Scientist: The target is the N-terminal SAM-like domain of a phage integrase from Bacillota. Its sequence is: MAIEILKDFEEYLIKEGKMQKTIISYTGDVKMFLDYLKDKGIAFNGNLNRFYITSYKDHLLKENYTISTINKKINSLNAFNQFLILNGLCHERVLAPNKDKIKIAK

The starting binder is this nanobody, numbered sequentially along the chain: QVQLQESGGGLVEAGGSLRLSCLGSGLVSSISETGWFRQAPGKEREFVASIDSGDGSTNYADSVKGRFTISRDNAKNTVYLQMSSLKPEDTAVYYCAGVRRRSPIVWGQGTQVTVSS

Backbone model:
């Protein structure tokens, strides 16, 4: 299931005219997220939810990823959410960039 | 640390209702998201519903939308799952789970829900 969804997401990005560098980046970030869910024993059936996103963000913080990198991964997941909606696997926008991106204080 | 304890499971006829409770103890302020999952025999654990500890926003699996409601009572450190219009396919062990900042997910022990036809 998850491998097939990831391949379909790649094809979606190709059809959207994304550059190869962007396709590799987005699919790599989504694969990492799906692997995280698998490692937690959570079945991913194409429906995204806030619990998965909150859990993944806390995992990335624990693994000491930079804020910039985490925010880039949030962008990739936002694109994935849109793909899932368009393919009828997810029925609502789960990613909220204003809520999910970590603010960089100056 | 944090501990979660489910209660409220049992046997109910199809079309009936149950309310599950997830009681948090210990450092419950560390929980940013509380969710319910379920696992039927021979199946993988699946997401049911979740609620954000900050803004209270909720999220549901498609299979339970319109039938289940997640809510919380911060004074009692308890998250509820109100289940209505129950179907035999809702039969499972229901688990409460909490996302904690920079810590592993905490899971409850589970409570059995059995829906008879």
């Amino acid at each position: 299931m998850a491998i097939e969804i990831l391949k379909d997401f790649e094809e979606y990005l190709i059809k959207e005219g994304k550059m190869q560098k962007t396709i590799i980046s987005y699919t790599g970030d989504v694969k990492m997220f799906l692997d995280y869910l698998k490692d937690k024993g959570i079945a991913f059936n194409g429906n995204l939810n806030r619990f998965y996103i909150t859990s993944y963000k806390d995992h990335l913080l624990k693994e000491n990823y930079t804020i910039s990198t985490i925010n880039k991964k949030i962008n990739s997941l936002n694109a994935f959410n849109q793909f899932l909606i368009l393919n009828g696997l997810c029925h609502e926008r789960v990613l909220a960039p204003n809520k999910d991106k970590i603010k960089i204080a100056k | 640390q944090v501990q979660l304890q489910e209660s409220g499971g049992g046997l109910v006829e199809a079309g009936g209702s149950l309310r599950l409770s997830c009681l948090g103890s210990g450092l419950v302020s560390s929980i940013s998201e509380t969710g319910w999952f379920r696992q039927a025999p021979g199946k993988e654990r699946e997401f049911v519903a979740s609620i954000d500890s900050g803004d209270g926003s909720t999220n549901y699996a498609d299979s339970v939308k319109g039938r289940f409601t997640i809510s919380r009572d911060n004074a009692k450190n308890t998250v509820y799952l109100q289940m209505s219009s129950l179907k035999p396919e809702d039969t499972a062990v229901y688990y409460c789970a909490g996302v904690r900042r920079r810590s592993p997910i905490v899971w409850g022990q589970g409570t059995q829900v059995t829906v008879s036809s």

Where is the site?

Colleague: On a largely helical surface and its adjoining loops. All the structures and outcomes here are computed predictions, with no experimental check.

Scientist: The first step changes the binder's T to W at position 34 in CDR1 and R to Y at position 101 in CDR3. The starting design has no reliable pose, so neither has known contacts. Is this predicted to be an improvement?

Colleague: Yes, a large one, and it becomes the parent sequence. W34 grazes the target's F51, and Y101 packs against its L61. An aromatic ring plausibly suits leucine better than a charged group does, but this step cannot separate the two edits.

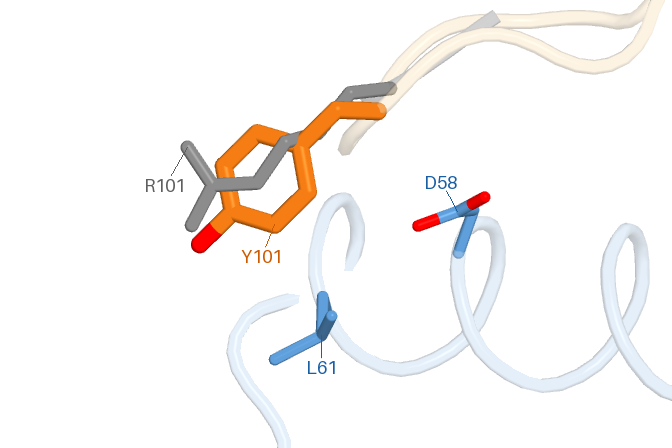
The binder's R to Y at position 101 near target D58 and L61, with the old side chain gray, the new one orange and target residues blue. Dashes in these pictures mark polar contacts in a single prediction; the text goes by what most predictions agree on, which may be fewer bonds.

Scientist: Consider R to S at position 102 in CDR3. The arginine packs on target L61 and hydrogen bonds to N64 and the L61 backbone, while its own backbone bonds to D58. Is that tolerated without loss of predicted affinity?

Colleague: No, much is lost. Serine only brushes target K62, and the pose shifts, costing framework contacts with target I42, A43 and Y52. Arginine's reach probably anchors the loop.

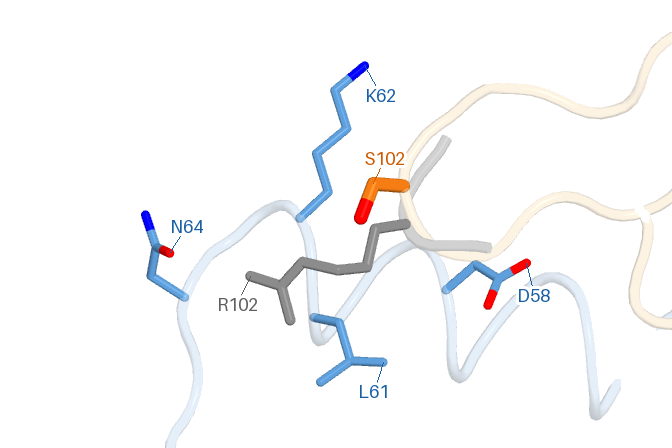
R to S at binder position 102, with target D58, L61, K62 and N64.

Scientist: Suppose I introduce R to L at position 100 and I to A at position 105, both in CDR3. R100 grazes target D58, and I105 packs on target F51 and S55. What happens to binding?

Colleague: Predicted binding falls sharply, and no reliable pose remains. Alanine may leave F51 poorly covered, and leucine removes a positive charge near D58. Either could be responsible.

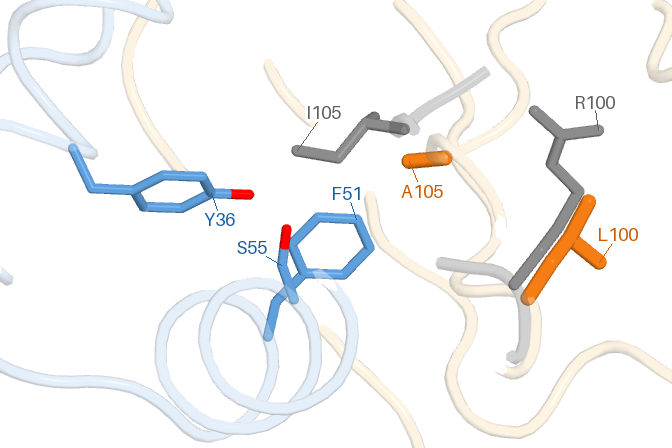
The binder's I to A at position 105 and R to L at position 100, with target Y36, F51 and S55.

Scientist: Take S to R at position 103 and I to Y at position 105. S103 lightly touches target D58 and K62, and I105 rests on F51 and S55. Is weaker binding predicted?

Colleague: Yes, far weaker binding is predicted, with no dependable pose. Tyrosine might crowd the space isoleucine fills, or arginine might repel target K62.

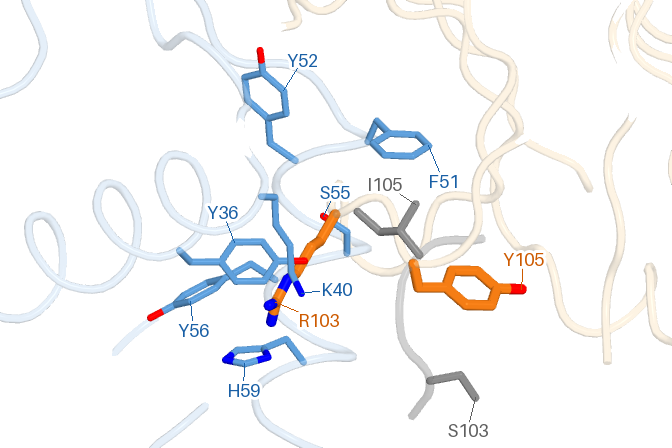
I to Y at binder position 105 and S to R at 103, overlaid on the parent's pose near target F51, Y52, S55 and Y56.

Scientist: What about E to Y at position 33 in CDR1? The glutamate packs on target R50 and F51. Is the variant predicted to beat the parent sequence?

Colleague: Yes, and it is carried forward. Y33 hydrogen bonds to target R50 and packs on R50 and T54, although the binder's N59 stops packing on R50. A larger, less polar side chain seems to cover this patch better.

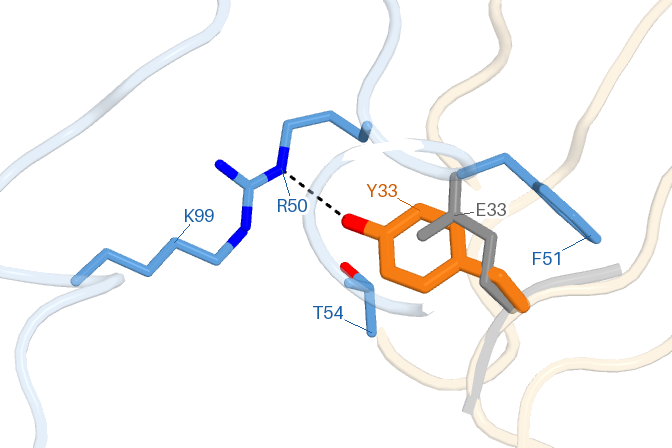
E to Y at binder position 33, with target R50, F51, T54 and K99.

Scientist: Now S to M at position 32 in CDR1, with Y to E at position 101. S32 grazes target T54, and Y101 lies against target L61. Is predicted affinity preserved?

Colleague: No, it drops steeply, and the pose becomes uncertain. Glutamate would put a negative charge beside greasy L61 and near acidic D58, though the bulkier methionine could also contribute.

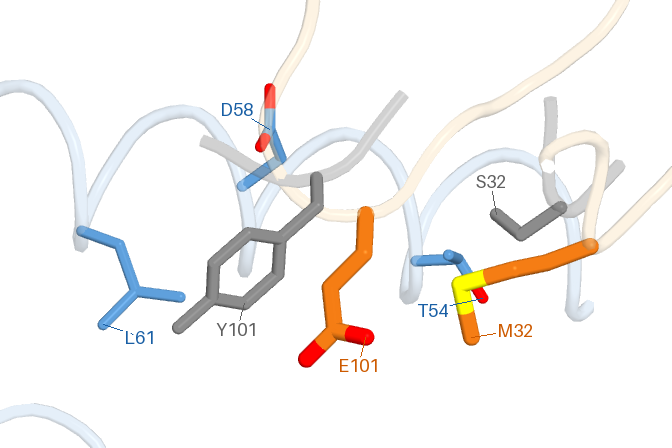
The binder's Y to E at position 101 and S to M at position 32, with target T54, D58 and L61.

Scientist: Say I introduce G to S at position 35 in CDR1 and R to M at position 100. G35 just reaches target F51, and R100 just reaches target D58. How does binding respond?

Colleague: It is predicted to decrease greatly, with no credible pose. Such faint contacts explain little. There may be no room for a side chain at 35, or the charge at 100 may matter.

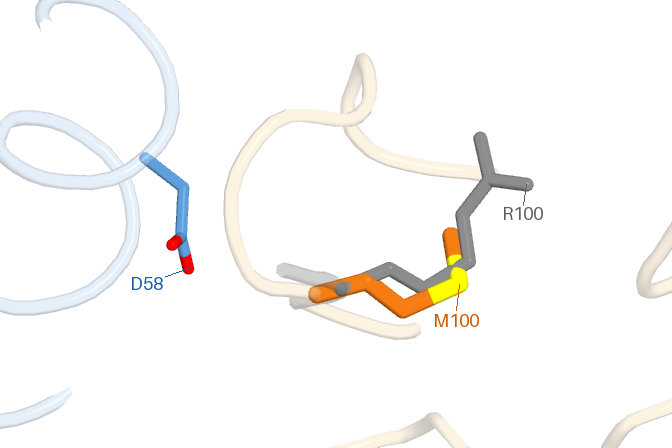
R to M at binder position 100, overlaid on the parent's pose beside target D58.

Scientist: With Y33 in the parent sequence, take R to S at position 102 again. The arginine still engages target D58, L61 and N64. Is the variant expected to bind less well?

Colleague: Yes, much poorer binding is expected. Serine keeps the backbone bond to D58 and bonds to the target's K62 backbone, but that apparently cannot replace the hold on L61 and N64.

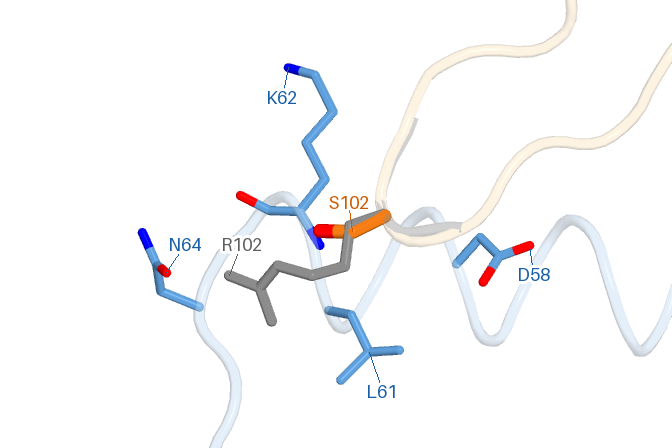
R to S at binder position 102, beside target D58, L61, K62 and N64.

Scientist: In CDR2, consider D to E at position 52 and N to D at position 59. D52 grazes target K99. N59 packs on target N49 and hydrogen bonds to E92 and the R50 backbone. Is this a predicted improvement?

Colleague: Yes, and both edits join the parent sequence. The longer E52 forms a salt bridge with K99. D59 keeps the N49 and R50 contacts but trades the E92 bond for a nearby like charge. Extra negative charge may suit the basic R50 and K99, though neither edit can take the credit alone.

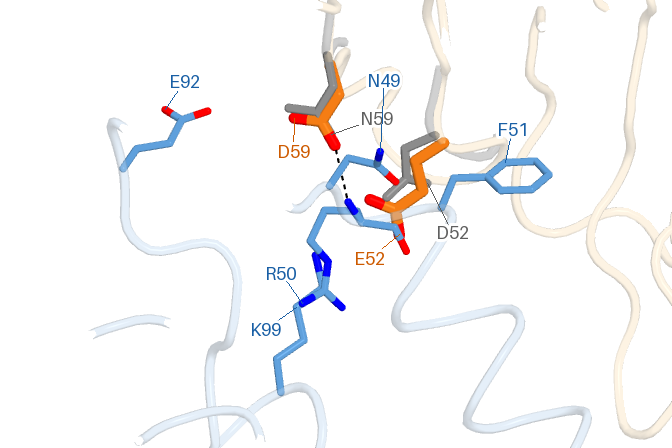
The binder's N to D at position 59 and D to E at position 52, with target N49, R50, F51, E92 and K99.

Scientist: Does this parent sequence tolerate R to S at position 102? The arginine has the same contacts with target D58, L61 and N64.

Colleague: No, predicted affinity is lost, though less severely than before. Serine again bonds to target D58 and the K62 backbone. Perhaps the changed CDR2 cushions the loss.

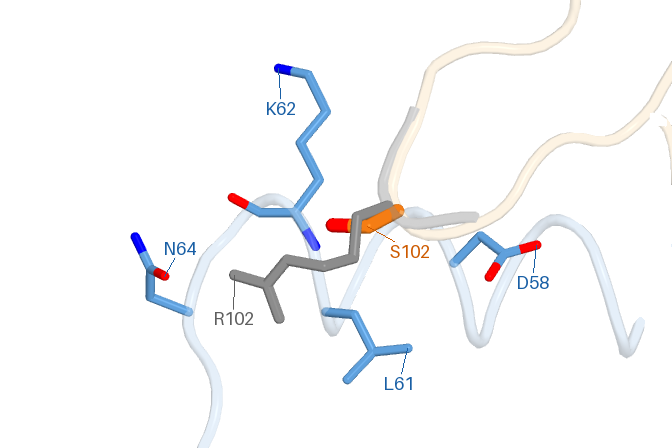
R to S at binder position 102, near target D58, L61, K62 and N64.

Scientist: Suppose I pair Y to I at position 33 with R to S at position 102. Y33 now simply packs on target R50 and T54, while R102 holds D58, L61 and N64. What happens to binding?

Colleague: It decreases in the prediction. I33 packs on target R50, F51 and T54, and E52 gains a salt bridge to R50. But S102 keeps only the D58 bond, and the binder's P104 leaves target K62. The loss resembles that from serine alone, which points to position 102.

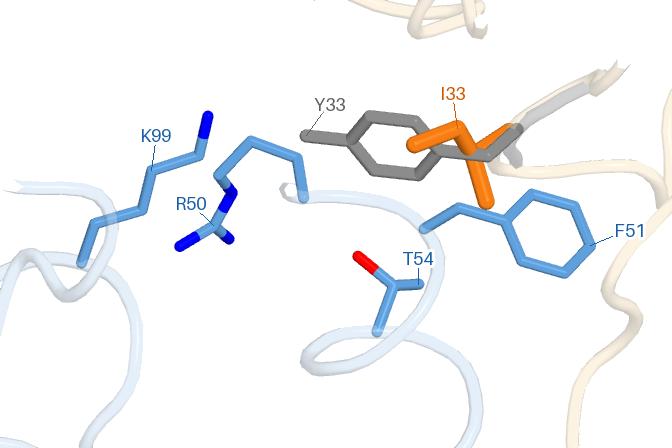
Y to I at binder position 33, with target R50, F51, T54 and K99.

Scientist: Take Y to S at position 33 and S to G at position 103. Y33 covers target R50 and T54, and S103 brushes target D58 and K62. Is weaker binding expected?

Colleague: Yes, far weaker binding is predicted. S33 packs on F51 and T54 but misses R50, and G103 makes no lasting contact. Target K99 switches from the binder's E52 to its D55, Y101 leaves target L61, and R102 loses its D58 bond. Lost bulk at 33 or a floppier CDR3 could underlie this.

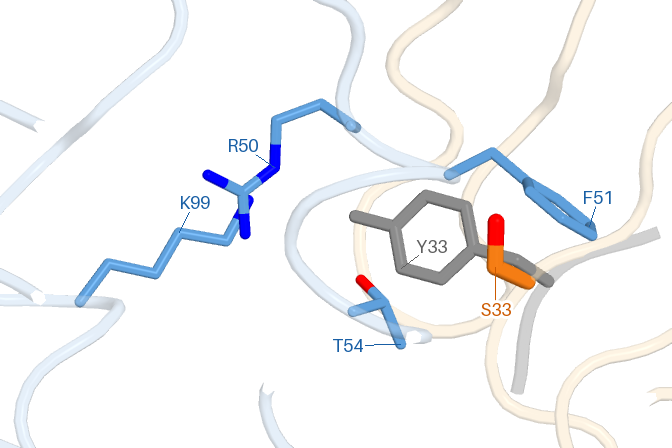
Y to S at binder position 33, with target R50, F51, T54 and K99.

Scientist: Now D to I at position 59 and R to G at position 102. D59 packs on target N49, bonds to the R50 backbone and sits near E92. R102 engages target D58, L61 and N64. Is this predicted to improve on the parent sequence?

Colleague: No, it is a long way backward. The pose shifts, I59 only packs on target R50, and G102 grazes target K40. Framework contacts with target I42 and A43 go too. Both edits remove hydrogen-bonding side chains, so both may contribute.

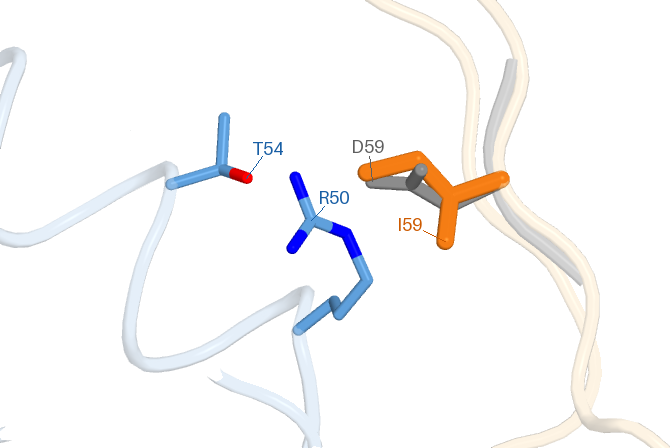
D to I at binder position 59, with the old binder overlaid on the new pose near target R50 and T54.

Scientist: Is Y to I at position 33 tolerated by itself, given the tyrosine's packing on target R50 and T54?

Colleague: Yes, predicted affinity is about unchanged, and the parent sequence keeps Y33. Isoleucine packs on both and adds target F51, while the binder's E52 pairs with target R50 and its V99 meets target D58. Hydrophobic bulk therefore seems to matter more here than a ring or hydroxyl.

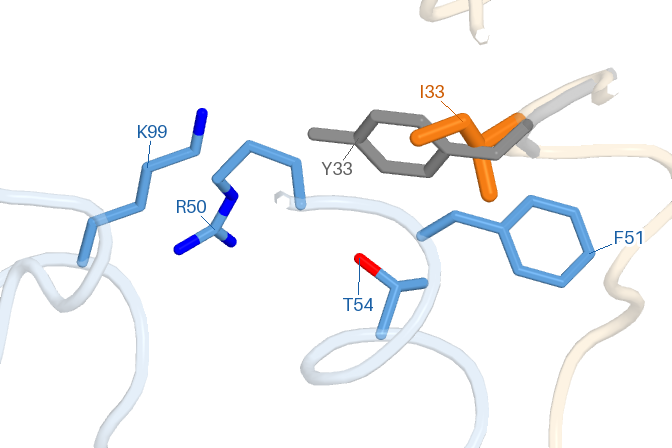
Y to I at binder position 33, beside target R50, F51, T54 and K99.

Scientist: Say I introduce E to Y at position 52, where the glutamate forms a salt bridge with target K99. What does binding do?

Colleague: Predicted binding stays about level, and E52 is kept. The tyrosine makes no persistent target contact, so the bridge appears dispensable. The earlier CDR2 gain may owe more to D59 or to removing the aspartate at 52, but the contacts don't settle it.

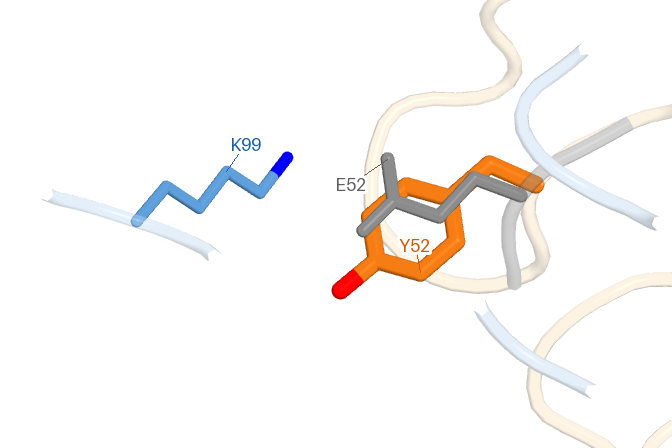
E to Y at binder position 52, with target K99.

Scientist: Consider Y back to R at position 101, where the ring packs on target L61. Is this variant predicted to bind less well than the parent sequence?

Colleague: Yes, weaker binding is predicted. Arginine only skims target D58 and L61, and the neighboring R102 loses its bonds to target D58 and N64. Tyrosine probably both covers L61 and steadies the loop, which suggests it contributed to the first step's gain.

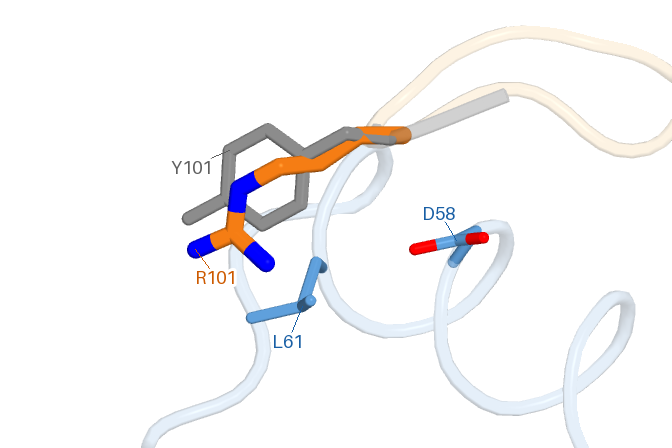
Y to R at binder position 101, with target D58 and L61.

Scientist: Which design is best overall?

Colleague: The one carrying Y33, W34, E52, D59 and Y101. It has a confidently modelled interface and is predicted to bind far better than the start. Its sequence is: QVQLQESGGGLVEAGGSLRLSCLGSGLVSSISYWGWFRQAPGKEREFVASIESGDGSTDYADSVKGRFTISRDNAKNTVYLQMSSLKPEDTAVYYCAGVRYRSPIVWGQGTQVTVSS

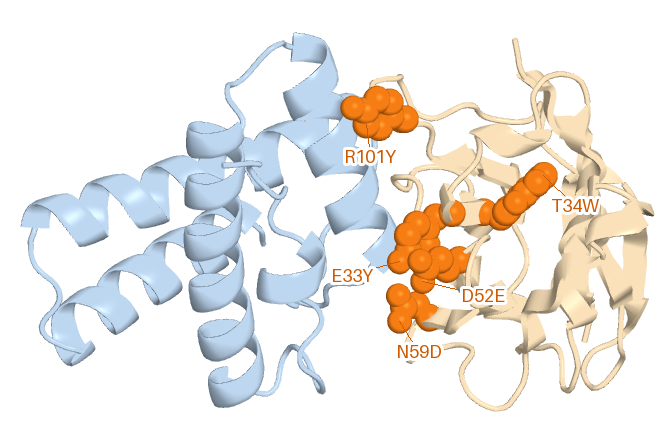
The whole final complex, with the target pale blue, the binder pale orange and side chains that differ from the start as orange spheres.

Scientist: So what does this target want from a binder?

Colleague: The predictions favor a hydrophobic cover over target F51, supplied by the binder's F37, S50, A97, V99 and I105. Alongside, the framework's F37 and F47 pack on target Y52, and its R45 pairs backbone to backbone with target G41 and A43.

They also favor arginine at binder position 102 to reach target L61 and N64, tyrosine at 101 against L61, and a bulky residue such as tyrosine or isoleucine at 33 over target R50 and T54. A hydrogen-bonding side chain at 59 seems to suit the target's R50 backbone, while 52 accepts glutamate or tyrosine.

They disfavor shortening R102 or putting a charge at 101. Changes at binder positions 32, 35, 100, 103 and 105 also call for caution, though each appears only in a paired edit, so its own cost is unknown.